The target was a PadR-like family transcriptional regulator from Halobacteria: MVNEDWQNSATDPVLRLLYEAGIAVSPGAITLNLQYQLERPPSRSTVTRAIEGLSDQGLITKMDPEKPYYTLTEEGEEYAEKNISV

The starting design was a 91-residue minibinder: MDFKELREYVLEYVKKPSDKSIENIVEVQKELKEEFGLDEEYAKKIIEMVRERRKIFIGIISFIDMAKQKVSDKEEAEKDIKELYEAFKSN

The predicted pose of the binder on its target:
Amino acid sequence: MVNEDWQNSATDPVLRLLYEAGIAVSPGAITLNLQYQLERPPSRSTVTRAIEGLSDQGLITKMDPEKPYYTLTEEGEEYAEKNISV
Amino acid sequence: MDFKELREYVLEYVKKPSDKSIENIVEVQKELKEEFGLDEEYAKKIIEMVRERRKIFIGIISFIDMAKQKVSDKEEAEKDIKELYEAFKSN
């Protein structure tokens, strides 16, 4: 469910995946994992926009600024535990 | 090089989980890391995740996605990923 301008249908799935993974994951790998985990997976473009929104909110960040691997920030971990642990 | 050996060992693990089958997967991942010149720090984190049996499917998919950036036939790599996923769902 989308509640804010920065969110879309992939926001919660991406957040959940990164929380469960416990490591940084690339946009391509995120998309592929969701394609096989979900009955109605988001498109690659929807995933990309969710990543941008999560990054803009400080909930995810690149493991290394020069590499396209995203991981949860401390704030992102807290957000995930509050919003997707159900 | 292709991902046949990795796929074979992952399928063996899915069918009969064991310390040996995990070790086989880890060994192939280390060989591929060196052969493709993968990101050392990131690849090591994925390999450790697999060794500890933490979210193996996520680890394998992430590893293959990273490695496919180094191969000329990305469609073949994606086909291998799909085959691995189907094996996980079947077992």
């Amino acid at each position: 469910m989308v509640n804010e301008d920065w969110q879309n249908s992939a926001t919660d799935p991406v957040l959940r995946l990164l929380y469960e993974a416990g490591i940084a994951v690339s946009p391509g790998a995120i998309t592929l994992n969701l394609q096989y985990q979900l009955e109605r997976p988001p498109s690659r473009s929807t995933v990309t926009r969710a990543i941008e929104g999560l990054s803009d909110q400080g909930l995810i960040t690149k493991m290394d600024p020069e590499k396209p691997y995203y991981t949860l920030t401390e704030e992102g971990e807290e957000y995930a535990e509050k919003n997707i642990s159900v | 090089m292709d991902f046949k050996e990795l796929r074979e060992y992952v399928l063996e693990y899915v069918k009969k989980p064991s310390d040996k089958s995990i070790e086989n997967i880890v060994e192939v991942q280390k060989e591929l890391k060196e052969e493709f010149g993968l990101d050392e720090e990131y690849a090591k984190k994925i390999i450790e995740m697999v060794r500890e049996r933490r979210k193996i499917f996520i680890g394998i998919i992430s590893f293959i996605d990273m490695a496919k950036q180094k191969v000329s036939d990305k469609e073949e790599a994606e086909k291998d990923i799909k085959e691995l996923y189907e094996a996980f769902k079947s077992n």

The site comprised a target loop, G22 to S26, the helices flanking it, and nearby loop residues M63, K67 and Y69. Binder helix 3 lay against target I23 and A24, helix 4 ran across both flanking helices, and helix 5 met target L32 and Y36. All structures and effects were computed rather than measured, with each outcome resting on a model's assessment of the predicted interface.

## Variant 1: I61P, K68R

This pair ranked worse than the starting design, which remained the current lead. Binder I61 had rested against target L32 and N33, while binder K68 only grazed that leucine. The variant could not be placed reliably on the target. Proline may have distorted helix 4, although its effect was not isolated.

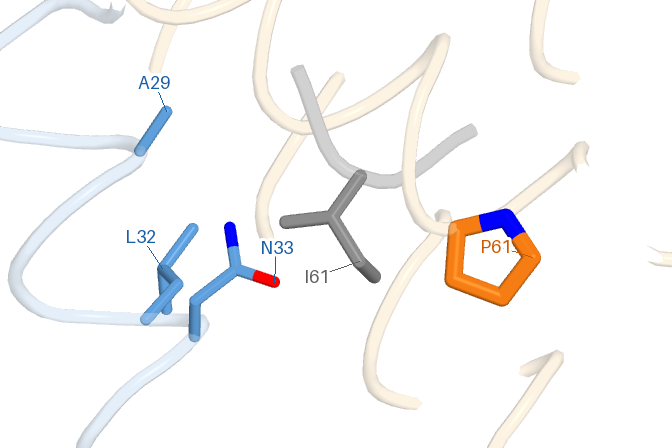
I61P overlaid on the earlier pose, with the old side chain gray, the new one orange, and target A29, L32 and N33 blue. Throughout, dashed lines are the polar contacts of just the one model drawn; some don't hold up in repeat predictions, and the text doesn't count them.

## Variant 2: Y42W, D65N

Predicted affinity fell with Y42W and D65N. Binder Y42 had hydrogen-bonded to the backbone of target A24, and binder D65 to target S26. Tryptophan lacks tyrosine's hydroxyl and asparagine lacks aspartate's charge, so either bond could have suffered, but no dependable pose emerged to show it.

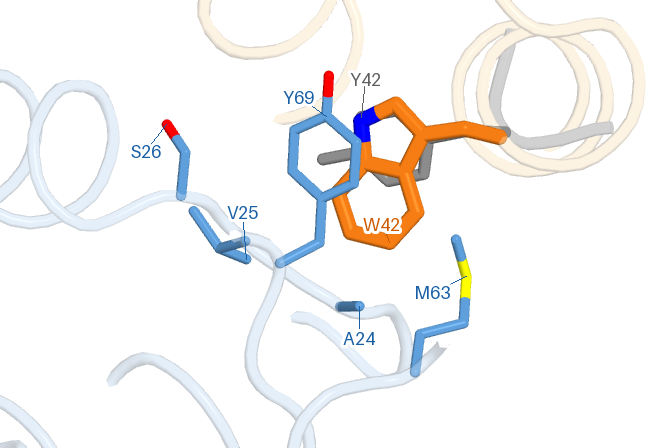
Y42W overlaid on the earlier pose, near target A24, M63 and Y69.

## Variant 3: Y42H, K55Y, I61L, S62G

These four replacements were computed to be unfavorable, and the binder's placement became uncertain. Histidine may have fallen short of target A24, and glycine may have loosened helix 4. The side chains meeting target E20, L32 and N33 changed too, so the cause stayed open.

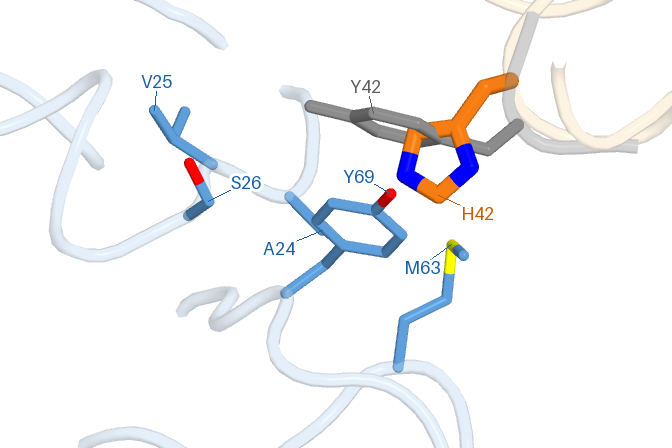
Y42H superimposed on the earlier pose, beside target A24, M63 and Y69.

## Variant 4: I61Y

On its own, I61Y ranked worse. Isoleucine had fitted against target L32 and N33, whereas tyrosine gave no trustworthy arrangement. A long, rigid ring was probably hard to accommodate where the two helices met.

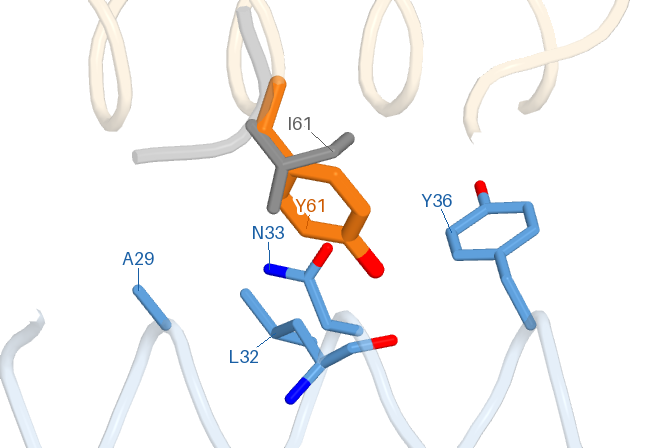
I61Y with target A29, L32, N33 and Y36.

## Variant 5: K55N, I61L

Predicted affinity rose with K55N and I61L, and this variant became the current lead. In a binder loop, K55 had simply leaned on target E20; asparagine, with its short polar amide, hydrogen-bonded to that residue's backbone. Binder L61 kept a compact, nonpolar side chain against target N33. Either replacement could have supplied the gain.

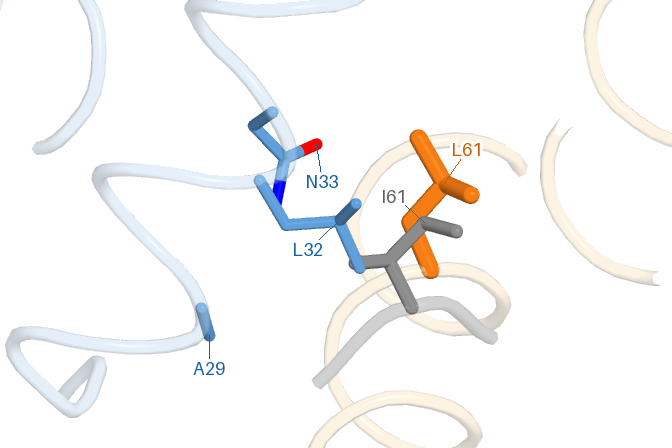
I61L with target A29, L32 and N33.

## Variant 6: N55E, S62N

Together, N55E and S62N were predicted to be strongly damaging, and no reliable pose was found. Glutamate removed the amide that had bonded to target E20 and may have been repelled by that acidic residue. Binder S62 had only brushed target V25, A29 and N33, a partly nonpolar patch that perhaps suited asparagine poorly.

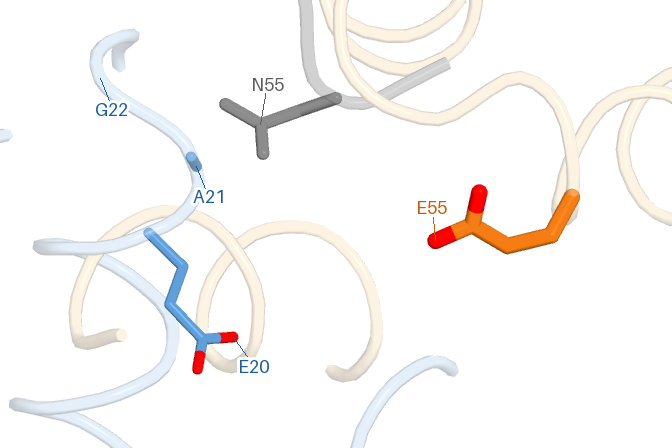
N55E overlaid on the earlier pose, near target E20, A21 and G22.

## Variant 7: D65K, K89R

This combination ranked far worse. Binder D65 had sat close against target G28 and A29, near the start of a helix, where negative charge is often welcome. A long, positive lysine plausibly mattered more than the conservative change at binder K89, which scarcely reached target Y36. Without a settled pose, that remained an inference.

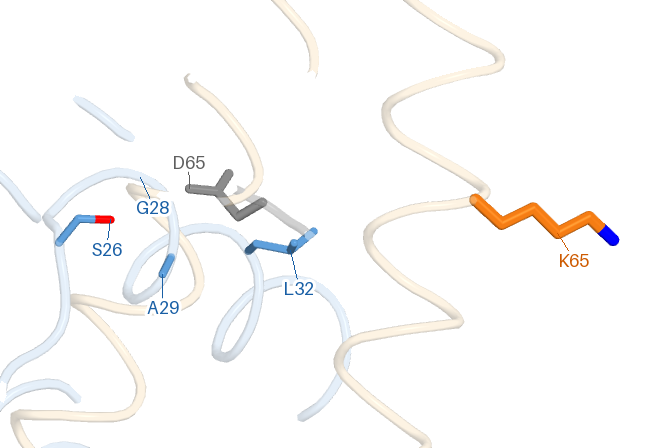
D65K superimposed on the earlier pose, beside target S26, G28 and A29.

## Variant 8: Y85I

Predicted affinity rose sharply with Y85I, which joined the current lead. On binder helix 5, tyrosine had touched target Y36 and hydrogen-bonded to the backbone of target Y36 and Q37. Isoleucine gave up those bonds and nestled against target L32, Q35 and Y36.

Meanwhile, binder F57 regained contact with target Y36, and binder K89 formed hydrogen bonds to the backbone of target Q35 and L38. The smaller side chain apparently let its neighbors settle more closely, repaying the lost bonds.

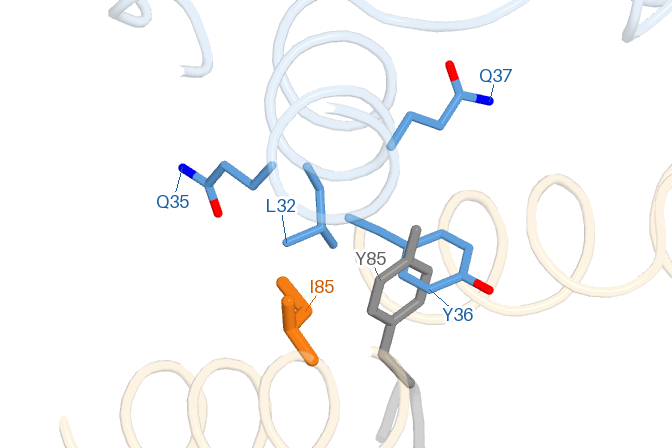
Y85I with target L32, Q35, Y36 and Q37.

## Variant 9: Y42I

Y42I was predicted to be tolerated, ranking about level with the current lead, and was not kept. Isoleucine retained contact with target Y69 but lost both the packing and the hydrogen bond at target A24. The contacts did not explain why this cost so little.

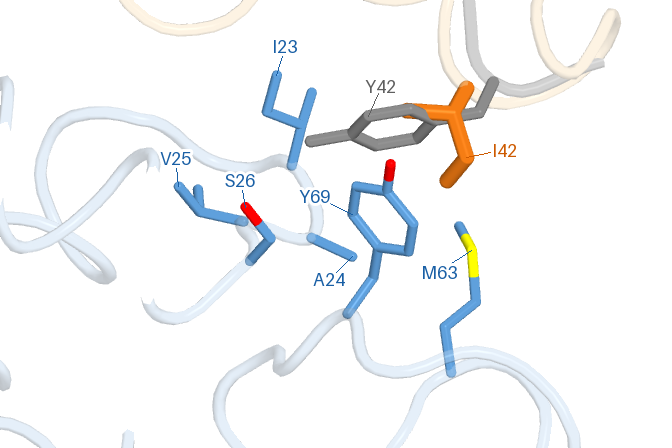
Y42I with target I23 to S26, M63 and Y69.

## Variant 10: M66F, K89M

These replacements were computed to be highly unfavorable, leaving the pose unresolved. Methionine could not reproduce lysine's side-chain hydrogen bonds to target Q35 and L38. Binder M66 had only skimmed target Y69, but a rigid phenylalanine there may also have caused crowding.

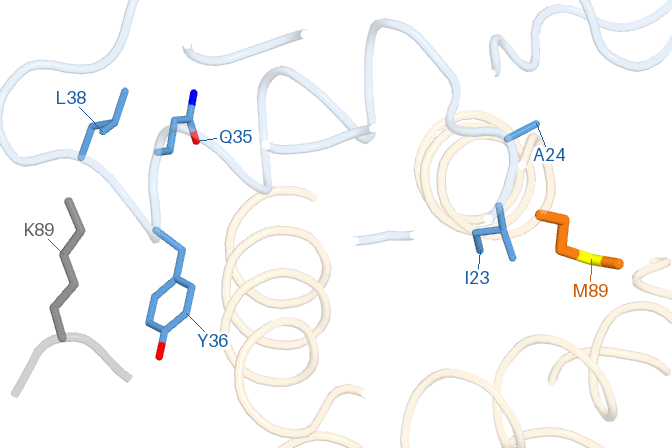
K89M overlaid on the earlier pose, with target Q35, Y36 and L38.

## Variant 11: M49K, I58S, I85M, K89I

Predicted affinity fell steeply with this set, and no credible complex emerged. Binder I58 had covered target L17, E20, A21 and N33, a surface that small, polar serine would probably leave exposed. The other replacements altered residues meeting target I23 and the area around target Y36, so blame could not be assigned.

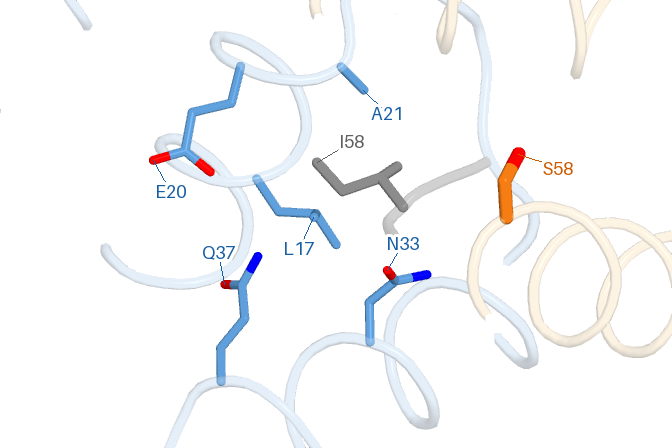
I58S superimposed on the earlier pose, near target L17, E20, A21 and N33.

## Variant 12: G59H, S62I

This helix 4 pair ranked far better and was carried forward. Where glycine had made no lasting contact, binder H59 touched target A21 and hydrogen-bonded to its backbone. Binder I62 traded serine's hydrogen bond with target N33 for nonpolar contact with target V25 and A29.

Target I23 also changed partners, leaving binder M49 for binder Y42, K45 and I46. Better burial of this hydrophobic patch was a likely benefit, though neither replacement was tested alone.

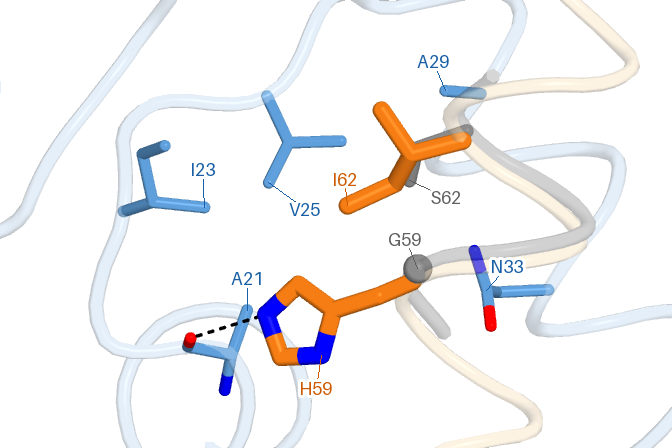
S62I and G59H with target A21, I23, V25, A29 and N33.

## Variant 13: V10A, K45R

V10A with K45R was predicted to be very damaging. Binder K45 had lain against target I23, but arginine only grazed target G22, while binder I62 picked up contact with target I23. Binder position 10 had no steady target contact before or after; alanine there may have weakened the binder's own packing.

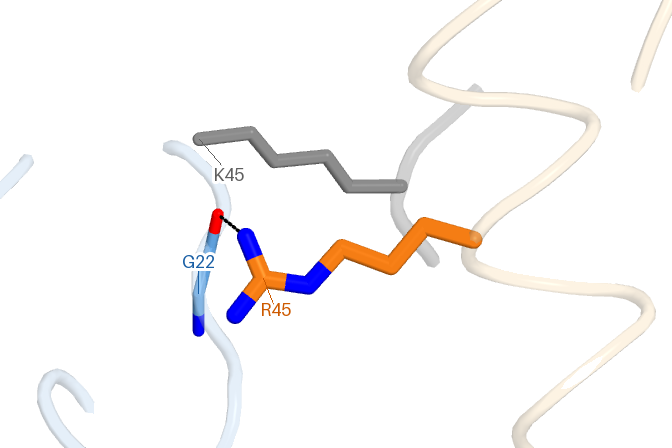
K45R near target G22, with the old binder overlaid on the new pose.

## Variant 14: D39N, F57L, L61M, K89E

This variant ranked far worse and could not be positioned with confidence. D39N removed the charge behind a salt bridge to target K67. K89E put an acid where lysine had bonded to the target backbone, whose carbonyls need a hydrogen donor. The other two replacements reshaped side chains touching target Y36, and any of the four could have contributed.

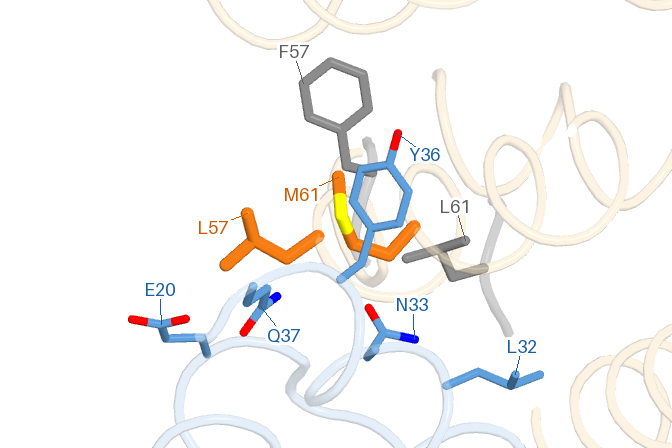
L61M and F57L with target E20, L32, N33, Y36 and Q37.

## Variant 15: Y42I, K45R

Predicted affinity dropped markedly with Y42I and K45R. Binder R45 stayed against target I23, but binder I42 kept only target Y69, losing tyrosine's contacts with target I23 and A24. Tyrosine may have become more valuable since variant 9, now that it also covered target I23, although arginine could have shared responsibility.

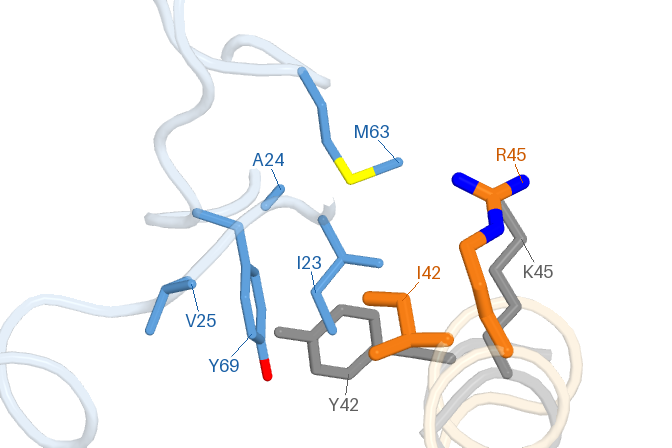
Y42I and K45R with target I23, A24 and Y69.

## Variant 16: Y42I, I46V, N55E, D65L

These four were computed to be strongly unfavorable, with no dependable pose. The replaced residues had supplied packing on target I23 and hydrogen bonds to target E20, A24, S26 and A29. Several losses probably accumulated across the site.

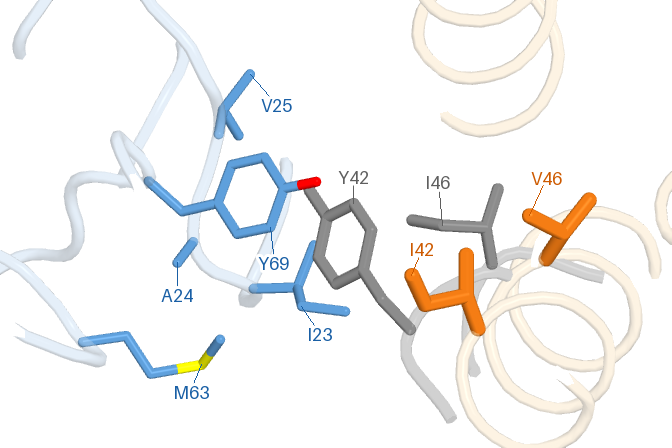
Y42I and I46V overlaid on the earlier pose, near target I23, A24 and Y69.

## Variant 17: G37K, K45R, M49R, F57R

This set ranked better and became the current lead. Binder M49 had only brushed the target, whereas R49 lay along target I23 and hydrogen-bonded to the backbone of target A21 and G22. Arginine suits such a job, having a nonpolar stem and a hydrogen-donating tip.

Binder R45 and R57 preserved contacts with target I23 and Y36, respectively, and binder K37 made no persistent contact. Added positive charge may also have complemented the acidic target, but no replacement could be credited alone.

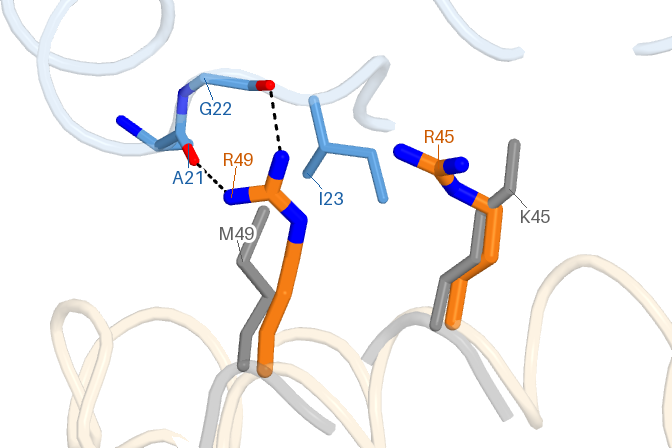
M49R and K45R with target A21, G22 and I23.

## The final design

Variant 17 was the overall best: MDFKELREYVLEYVKKPSDKSIENIVEVQKELKEEFKLDEEYAKRIIERVRERRNIRIHILIFIDMAKQKVSDKEEAEKDIKELIEAFKSN

It carried G37K, K45R, M49R, K55N, F57R, G59H, I61L, S62I and Y85I, ranked far better than the start, and had a confidently predicted interface. Binder N55 and H59 were no longer among its main contacts.

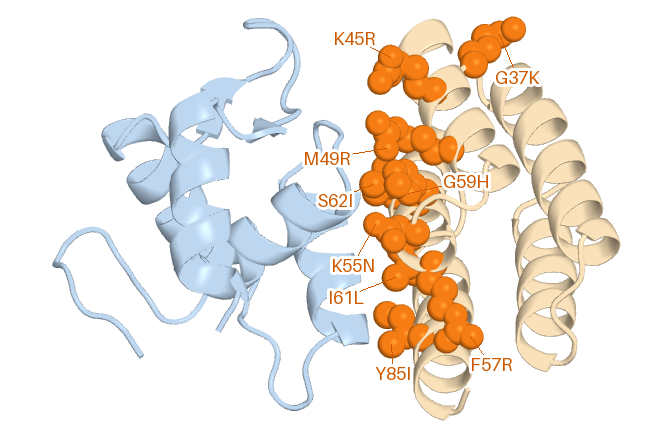
The final complex, with the target pale blue, the binder pale orange and side chains differing from the start as orange spheres.

## What the predictions favored

At the center, the predictions favored aliphatic side chains: binder I58 on target L17 and A21, binder I62 on target V25 and A29, and binder L61, I81 and I85 around target L32. They also favored covering target I23 with binder Y42, R45, I46 and R49, and target Y36 with binder R57, L61, I85 and F88.

Around that packing, the preferred polar groups mostly addressed the target backbone: binder Y42 at target A24, binder R49 at target A21 and G22, and binder K89 at target Q35 and L38. Acids were retained at binder positions 39 and 65, facing target K67 and S26, respectively.

The clearest thing to avoid was tyrosine at binder position 61. Combined replacements argued more tentatively against introducing proline or glycine into helix 4, serine at binder position 58 or glutamate at 55, and against replacing binder D65 or K89.